Interviewer: The target is a DUF3783 domain-containing protein from Eubacteriales: MKRQDMKMNQRKNSGAAVLLYNLDGSERARKIKFILVRMGVRIKNIKKEDYLKPIGALAGVPGIEPGGSCYDGPGFTEEMLVMKGFTGRQIDEMIMSFRKEKLKKINLKAVLTDTNQTWDSMTLYENLRDEHEEMSGQ

The starting nanobody, numbered sequentially, is: QVQLQESGGGLVQAGGSLRLSCAASGSTFGIRRGGWYRQAPGKQREFVAISFSKRIYYAGSVKGRFTISRDNAKNTVYLQMNSLEPEDTAVYYCNVLIPEFIYWGQGTQVTVSA

Here is the predicted structure of the unmutated complex.
Amino acid sequence: MKRQDMKMNQRKNSGAAVLLYNLDGSERARKIKFILVRMGVRIKNIKKEDYLKPIGALAGVPGIEPGGSCYDGPGFTEEMLVMKGFTGRQIDEMIMSFRKEKLKKINLKAVLTDTNQTWDSMTLYENLRDEHEEMSGQ
Amino acid sequence: QVQLQESGGGLVQAGGSLRLSCAASGSTFGIRRGGWYRQAPGKQREFVAISFSKRIYYAGSVKGRFTISRDNAKNTVYLQMNSLEPEDTAVYYCNVLIPEFIYWGQGTQVTVSA
């Protein structure tokens, strides 16, 4: 017997992954994660103690050392989403799926790049927060 | 091309103070993020303090005793360390973001005697 139910979740793992920050324990978080899983995207929930490790290491980029620094400073409460290995079509699909489910947007989003993969999460967060504030204060 | 010169380490008695400096040269851009980390023998490197443009973050173990600051005219990051304890003994590394890239200093030894 074929697994016909599995066909709806048969999206191949395309190598895409996402780092999620502060998306836990809520109905909103559950819906967001369901959409990502349905798209075949691997999910990594990032905890505060890992905020000073290179984001490329957290995302599983080969050759980036995870470092030994444990972060015991203040975290941040804003949602943040970092995309590894997304195509433009996958980004569009994710955004449209969120909109179809009437989910408020995640304000802090980034694509993992050769440059920012060596940054830690605190550095990326501060950079994205500053950019978001500048755009909002036009 | 970018070079970091750390200074201000040394031997100090418990309860004393030291001020570490980290001066950046070889870039026309300023420091966007300044930071200090430390590593004691047999331990992993740990976060001490990070200064962004508007916000400063400290490790819980140093909050209230250490102060990070910057002098943008000198392209220099400082760590004022007060009320030092033997547990603060470590090699201290500065770490800076100068547009797009993170640079590390070579480290300076801080030794706090009982």
């Amino acid at each position: 017997m074929k697994r016909q139910d599995m066909k709806m979740n048969q999206r191949k793992n395309s190598g895409a992954a996402v780092l999620l920050y502060n998306l836990d324990g809520s109905e909103r978080a559950r819906k967001i994660k369901f959409i990502l899983v349905r798209m075949g995207v691997r999910i990594k929930n990032i905890k505060k103690e890992d905020y000073l490790k290179p984001i490329g290491a957290l995302a599983g980029v080969p050759g980036i050392e995870p470092g030994g620094s444990c972060y015991d400073g203040p975290g941040f409460t804003e949602e943040m989403l970092v995309m590894k290995g997304f195509t433009g079509r996958q980004i569009d699909e994710m955004i449209m799926s969120f909109r179809k489910e009437k989910l408020k947007k995640i304000n802090l989003k980034a694509v993992l790049t050769d440059t920012n993969q060596t940054w830690d999460s605190m550095t990326l967060y501060e950079n994205l927060r500053d950019e978001h504030e500048e755009m909002s204060g036009q | 091309q970018v070079q970091l010169q750390e200074s201000g380490g040394g031997l100090v008695q418990a309860g004393g103070s030291l001020r570490l400096s980290c001066a950046a040269s070889g870039s026309t851009f300023g420091i966007r993020r300044g930071g200090w980390y430390r590593q004691a023998p047999g331990k992993q490197r740990e976060f001490v303090a990070i200064s962004f443009s508007k916000r400063i973050y400290y490790a819980g173990s140093v909050k209230g005793r250490f102060t990070i600051s910057r002098d943008n005219a000198k392209n220099t990051v400082y760590l004022q360390m007060n009320s030092l304890e033997p547990e603060d003994t470590a090699v201290y590394y500065c770490n800076v973001l100068i547009p797009e890239f993170i640079y590390w200093g070579q480290g300076t030894q801080v030794t706090v005697s009982a």

Designer: All structures and outcomes here are computational predictions, and none comes from an assay.

Interviewer: The first mutant changes the binder's isoleucine 50 to proline and tyrosine 58 to phenylalanine. In CDR2, Ile50 rests against target Leu52, while Tyr58 grazes Gly73 and Pro74. What happens?

Designer: Predicted affinity is much lower, with no reliable binding arrangement. Proline may distort the strand, though the two mutations cannot be separated.

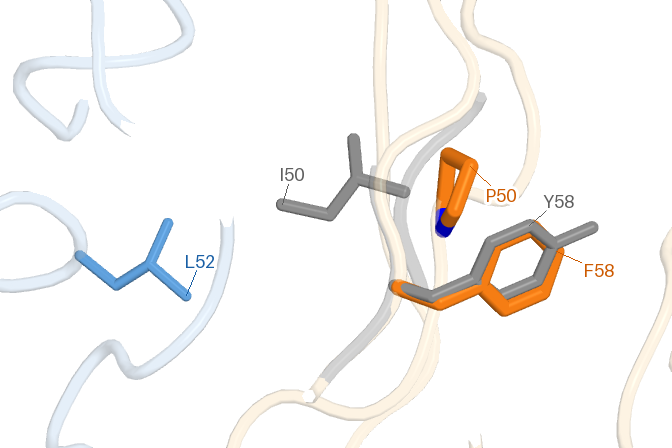
Isoleucine 50 to proline and tyrosine 58 to phenylalanine, overlaid on the earlier pose near target Leu52, with old side chains gray, new ones orange and target residues blue. Only one of the repeated predictions is pictured each time, with dashes for its possible hydrogen bonds; the text follows the consensus of the predictions, so the two can differ.

Interviewer: What about tyrosine 57 to threonine? This CDR2 ring lies against target Pro74, Met122 and Glu126, hydrogen-bonding to the last.

Designer: It is predicted to be strongly deleterious, and the binder's placement becomes uncertain. Threonine is probably too short to span those residues.

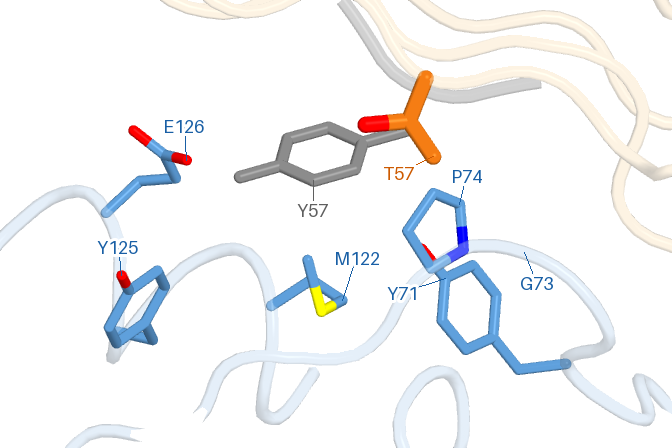
Tyrosine 57 to threonine, overlaid on the earlier pose near target Pro74, Met122 and Glu126.

Interviewer: And serine 53 to threonine, where CDR2 just brushes target Asp130?

Designer: Predicted affinity is much higher, making this the running best. The contacts don't explain it: Thr53 has no consistent partner, binder Arg45 loses a backbone hydrogen bond to target Ser69, and binder Ile102 eases off target Trp119.

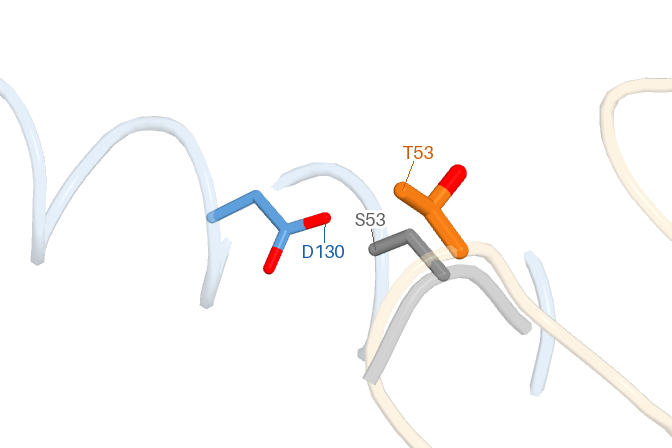
Serine 53 to threonine beside target Asp130.

Interviewer: Keeping Thr53, take arginine 32 to lysine with tyrosine 57 to glutamate. Arg32, in CDR1, hydrogen-bonds to target Asn127, and Tyr57 spans Pro74, Met122 and Glu126.

Designer: The pair is predicted to be highly deleterious. Lys32 lets go of Asn127, and Glu57 contacts target Tyr71 and Pro74 while leaving Met122 and Glu126. Other contacts rearrange too. An acid near Glu126 may be unwelcome, but either mutation could contribute.

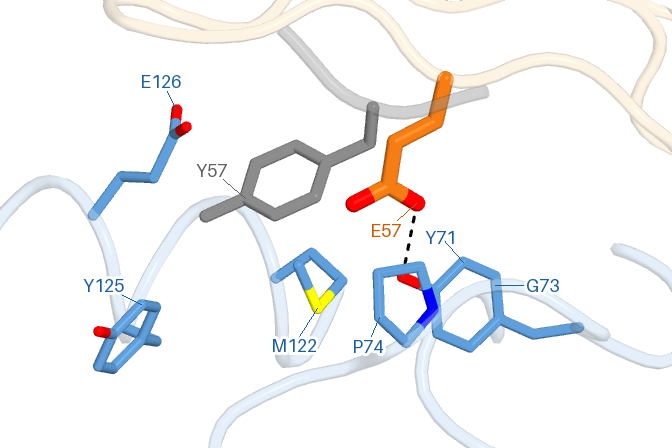
Tyrosine 57 to glutamate near target Tyr71, Pro74, Met122 and Glu126.

Interviewer: Next come arginine 55 to histidine and isoleucine 102 to tyrosine. Arg55, in CDR2, forms salt bridges with target Glu126, Asp130 and Glu133, close to Arg129. Ile102, in CDR3, skims Thr118 and Trp119.

Designer: Predicted affinity falls sharply, and no dependable pose emerges. Shorter, mostly uncharged histidine would struggle to hold those acids, although Tyr102 may share the responsibility.

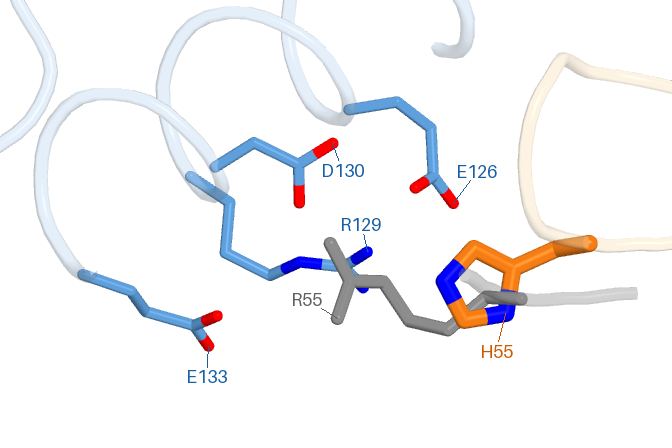
Arginine 55 to histidine near target Glu126, Arg129, Asp130 and Glu133.

Interviewer: How does tyrosine 58 to tryptophan fare, given Tyr58's faint contact with target Gly73 and Pro74?

Designer: It is predicted to be neutral, so the running best stands. Trp58 stays just as peripheral, which may explain why its bulk matters little, while binder Ile102 settles against target Trp119.

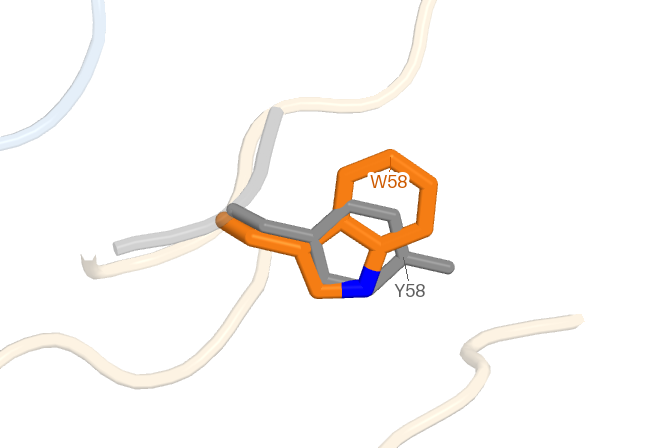
Tyrosine 58 to tryptophan, with no target residue close enough to draw.

Interviewer: Consider phenylalanine 52 to tryptophan with glutamate 100 to glutamine. Phe52, in CDR2, covers target Met122, Thr123 and Glu126. Glu100, in CDR3, touches Thr115 and makes a backbone hydrogen bond to Trp119.

Designer: Predicted affinity is lower. Trp52 gains hydrogen bonds to Glu126 and Asp130 but leaves Met122, while Gln100 keeps its contacts and also leans on Trp119. Losing nonpolar contact with Met122 may outweigh the gains, though neither mutation is isolated.

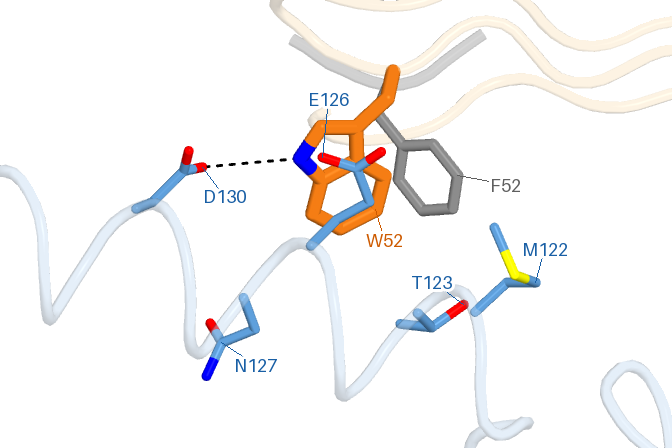
Phenylalanine 52 to tryptophan near target Met122, Thr123, Glu126 and Asp130.

Interviewer: What of isoleucine 102 to valine, at the fringe of target Thr118 and Trp119?

Designer: That is predicted to be deleterious. Val102 only grazes Thr118, and is probably too short to reach Trp119.

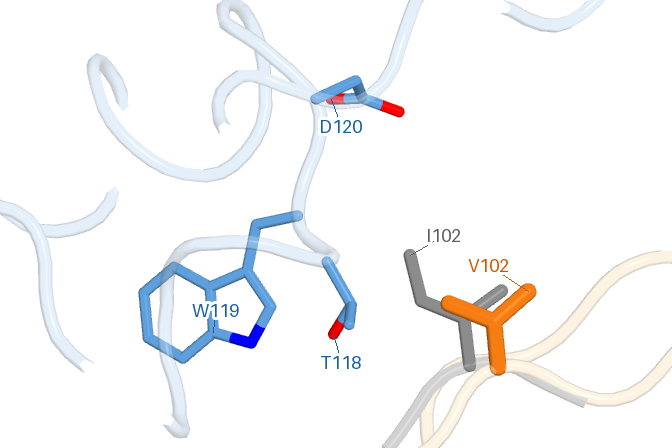
Isoleucine 102 to valine near target Thr118 and Trp119.

Interviewer: And isoleucine 102 to histidine, from the same light contacts?

Designer: Predicted affinity is lower here too. His102 brushes only Thr118, and binder Tyr37 loses target Leu52. A small polar ring may suit Trp119 less than a hydrocarbon does.

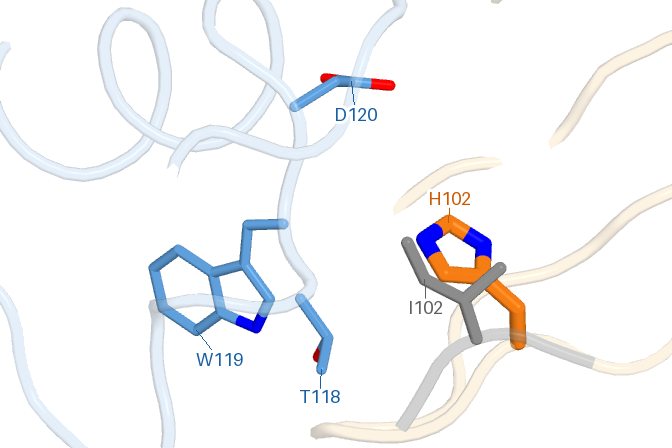
Isoleucine 102 to histidine near target Thr118 and Trp119.

Interviewer: Then glutamate 100 to proline, where the binder touches target Thr115 and bonds through its backbone to Trp119?

Designer: The prediction is neutral, and the mutation is not kept. The Thr115 contact goes, as does binder Arg55's salt bridge to target Glu133, but the Trp119 bond survives. The backbone seems to matter more here than the side chain.

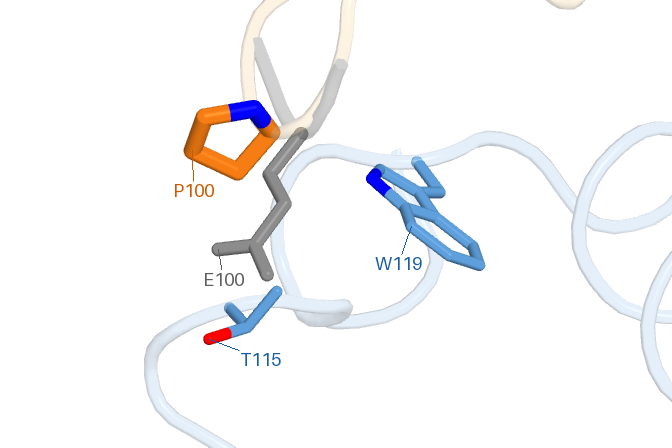
Glutamate 100 to proline near target Thr115 and Trp119.

Interviewer: Arg33, in CDR1, forms a salt bridge with target Asp120 and a hydrogen bond to Thr123. What does arginine 33 to lysine do?

Designer: It lowers predicted affinity. Lys33 retains both interactions, so the contacts offer no clear reason. Arginine's broad, flat tip may hold them with better geometry.

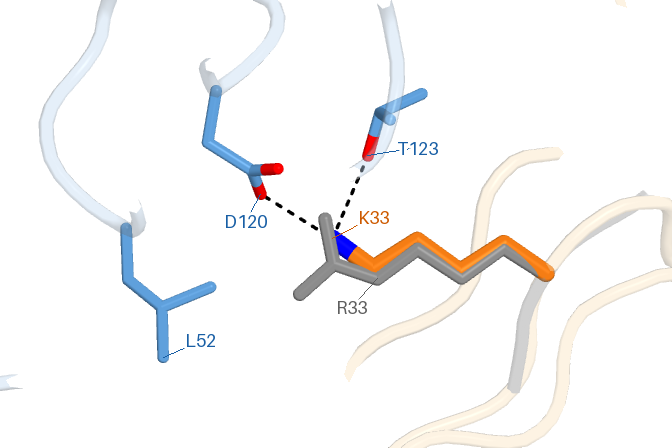
Arginine 33 to lysine near target Asp120 and Thr123.

Interviewer: Now arginine 55 to glutamate with alanine 59 to lysine. Arg55 engages target Glu126, Asp130 and Glu133, while Ala59, in CDR2, lightly meets Asp72.

Designer: Together they are predicted to be severely deleterious, leaving no trustworthy pose. Glu55 would face acids that repel it, a plausible cause, though Lys59's share is unknown.

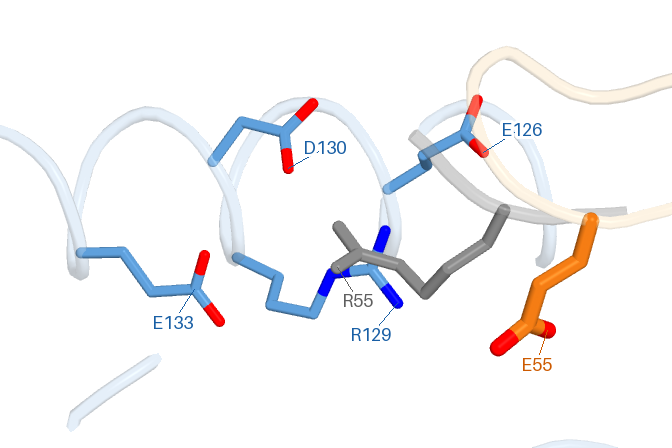
Arginine 55 to glutamate near target Glu126, Asp130 and Glu133.

Interviewer: What about alanine 59 to glycine with proline 99 to glycine? Ala59 skims target Asp72, and Pro99, in CDR3, has no lasting target contact.

Designer: Predicted affinity is higher, and both join Thr53 in the running best. Neither glycine adds a contact itself, but binder Gly60 gains a backbone hydrogen bond to Asp72. Added flexibility may allow that, though neither mutation can take the credit alone.

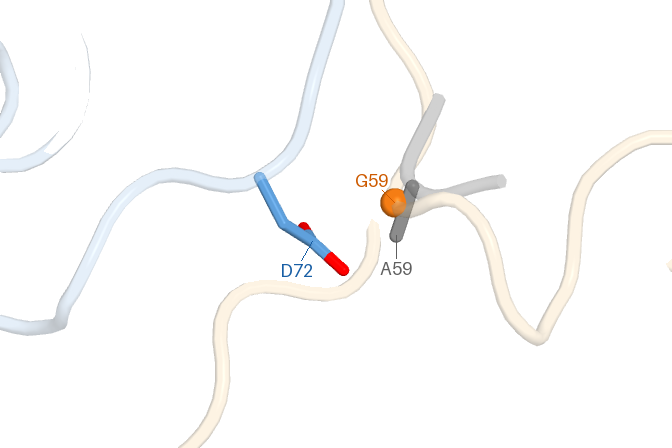
Alanine 59 to glycine beside target Asp72.

Interviewer: On that design, how does tyrosine 57 to tryptophan fare against Tyr57's target partners, Pro74, Met122 and Glu126?

Designer: Predicted affinity is far lower. Trp57 keeps Pro74, Met122 and the hydrogen bond to Glu126, but no longer lies snugly against that glutamate. With the smaller replacements also faring poorly, the site appears to need tyrosine's particular shape.

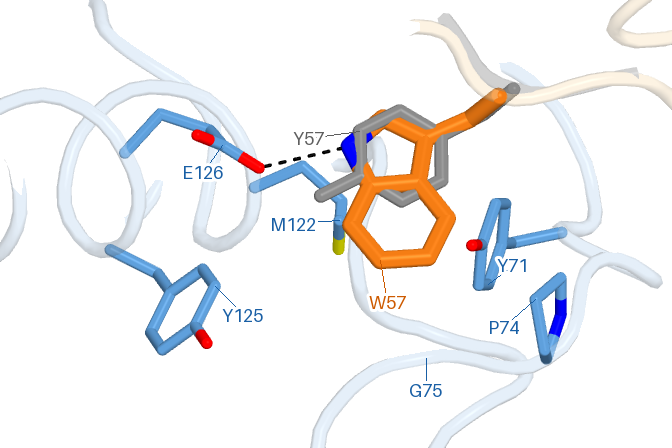
Tyrosine 57 to tryptophan near target Pro74, Met122 and Glu126.

Interviewer: And isoleucine 102 to phenylalanine, where Ile102 still just reaches target Thr118 and Trp119?

Designer: This is predicted to be beneficial, and it enters the running best. Phe102 sits against Trp119, probably supplying the reach and nonpolar surface that valine and histidine lack. Tyrosine appears only alongside His55, so it is no fair comparison.

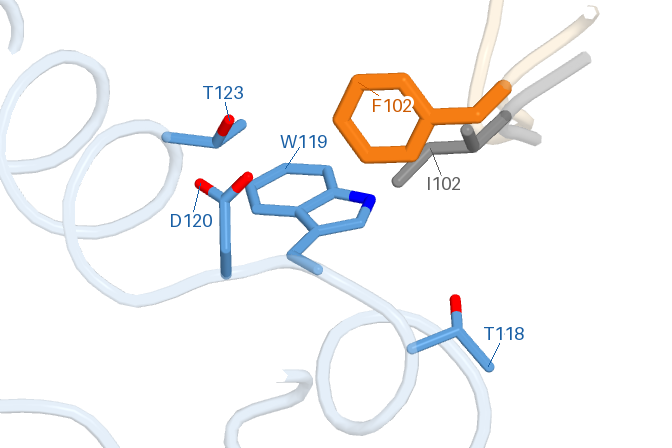
Isoleucine 102 to phenylalanine near target Thr118 and Trp119.

Interviewer: Take arginine 55 to lysine. Arg55 now lies along target Glu126 and Arg129, with salt bridges to Glu126 and Asp130.

Designer: Predicted affinity is lower. Lys55 touches Glu126 but forms neither salt bridge and stays near the positive Arg129. Binder Lys54 also loses its bridge to target Glu133. Charge alone seems insufficient without arginine's reach and forked tip.

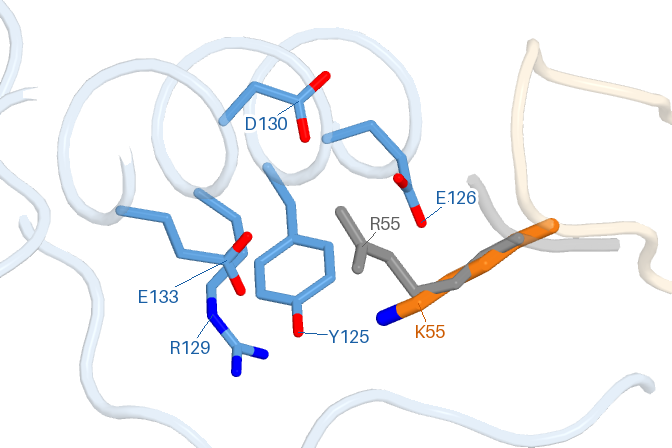
Arginine 55 to lysine near target Glu126, Arg129 and Asp130.

Interviewer: What about arginine 55 to tryptophan with glutamate 100 to methionine? Arg55 bridges target Glu126 and Asp130, and Glu100 contacts Thr115 and Trp119.

Designer: The combination is predicted to be strongly deleterious. Trp55 rests on Glu126 and Arg129 without salt bridges, Met100 preserves its predecessor's contacts, and binder Ile50 picks up target Leu52. The missing salt bridges are the likelier cause, since position 100 tolerates even proline.

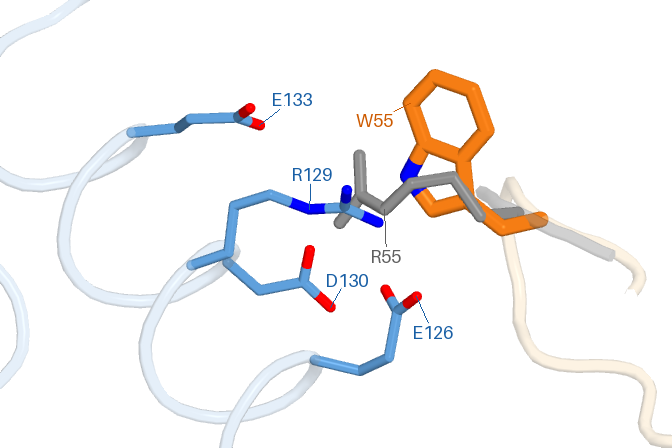
Arginine 55 to tryptophan near target Glu126, Arg129 and Asp130.

Interviewer: And phenylalanine 102 to threonine, replacing the ring beside target Trp119?

Designer: Predicted affinity drops. Thr102 makes no persistent target contact, presumably being too small and polar.

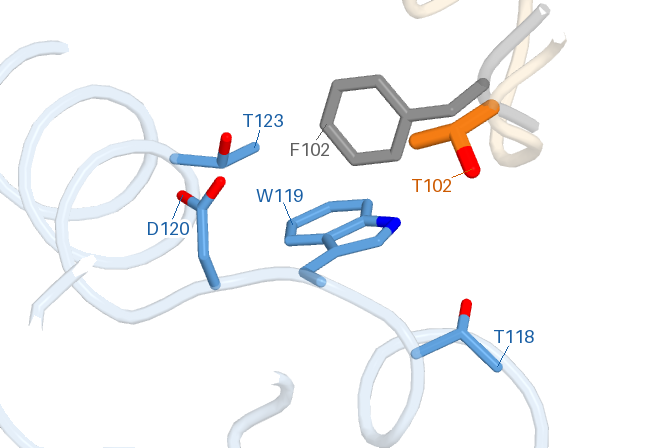
Phenylalanine 102 to threonine near target Thr118 and Trp119.

Interviewer: Which design is best overall?

Designer: The one carrying serine 53 to threonine, alanine 59 to glycine, proline 99 to glycine and isoleucine 102 to phenylalanine. Its predicted affinity is much higher than the starting design's, and its interface is modelled with confidence. Its sequence is: QVQLQESGGGLVQAGGSLRLSCAASGSTFGIRRGGWYRQAPGKQREFVAISFTKRIYYGGSVKGRFTISRDNAKNTVYLQMNSLEPEDTAVYYCNVLIGEFFYWGQGTQVTVSA

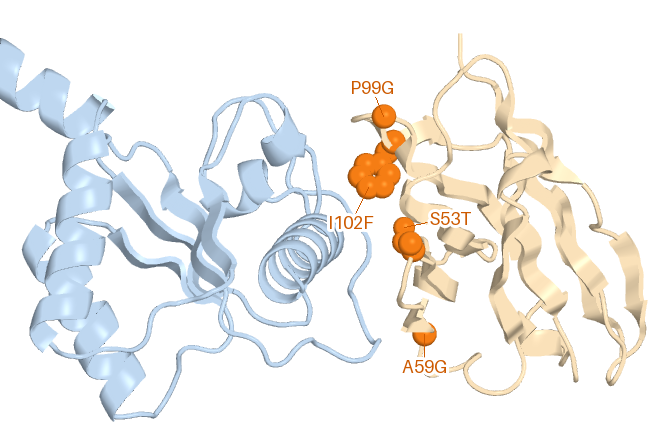
The whole final complex, with the target pale blue, the binder pale orange and side chains that differ from the start as orange spheres.

Interviewer: What does this target want from a binder?

Designer: The predictions favor arginines facing its acids: binder Arg55 at target Glu126 and Asp130, and Arg33 at Asp120, with Lys54 reaching Glu133. They favor well-fitted rings too: Tyr57 across target Pro74, Met122 and Glu126, Phe52 over Met122 and Thr123, and Phe102 against Trp119. Binder Arg32 adds contacts with target Trp119 and Asn127, while framework Tyr37, Arg45 and Phe47 hold the target loops around Leu52, Ser69 and Tyr71.

Threonine is preferred at binder position 53, for unclear reasons, as is the glycine pair at 59 and 99. Positions 58 and 100 allow some variation. The predictions argue against replacing Arg33 or Arg55, even with lysine, against shrinking or enlarging Tyr57, and against short or polar side chains at 102.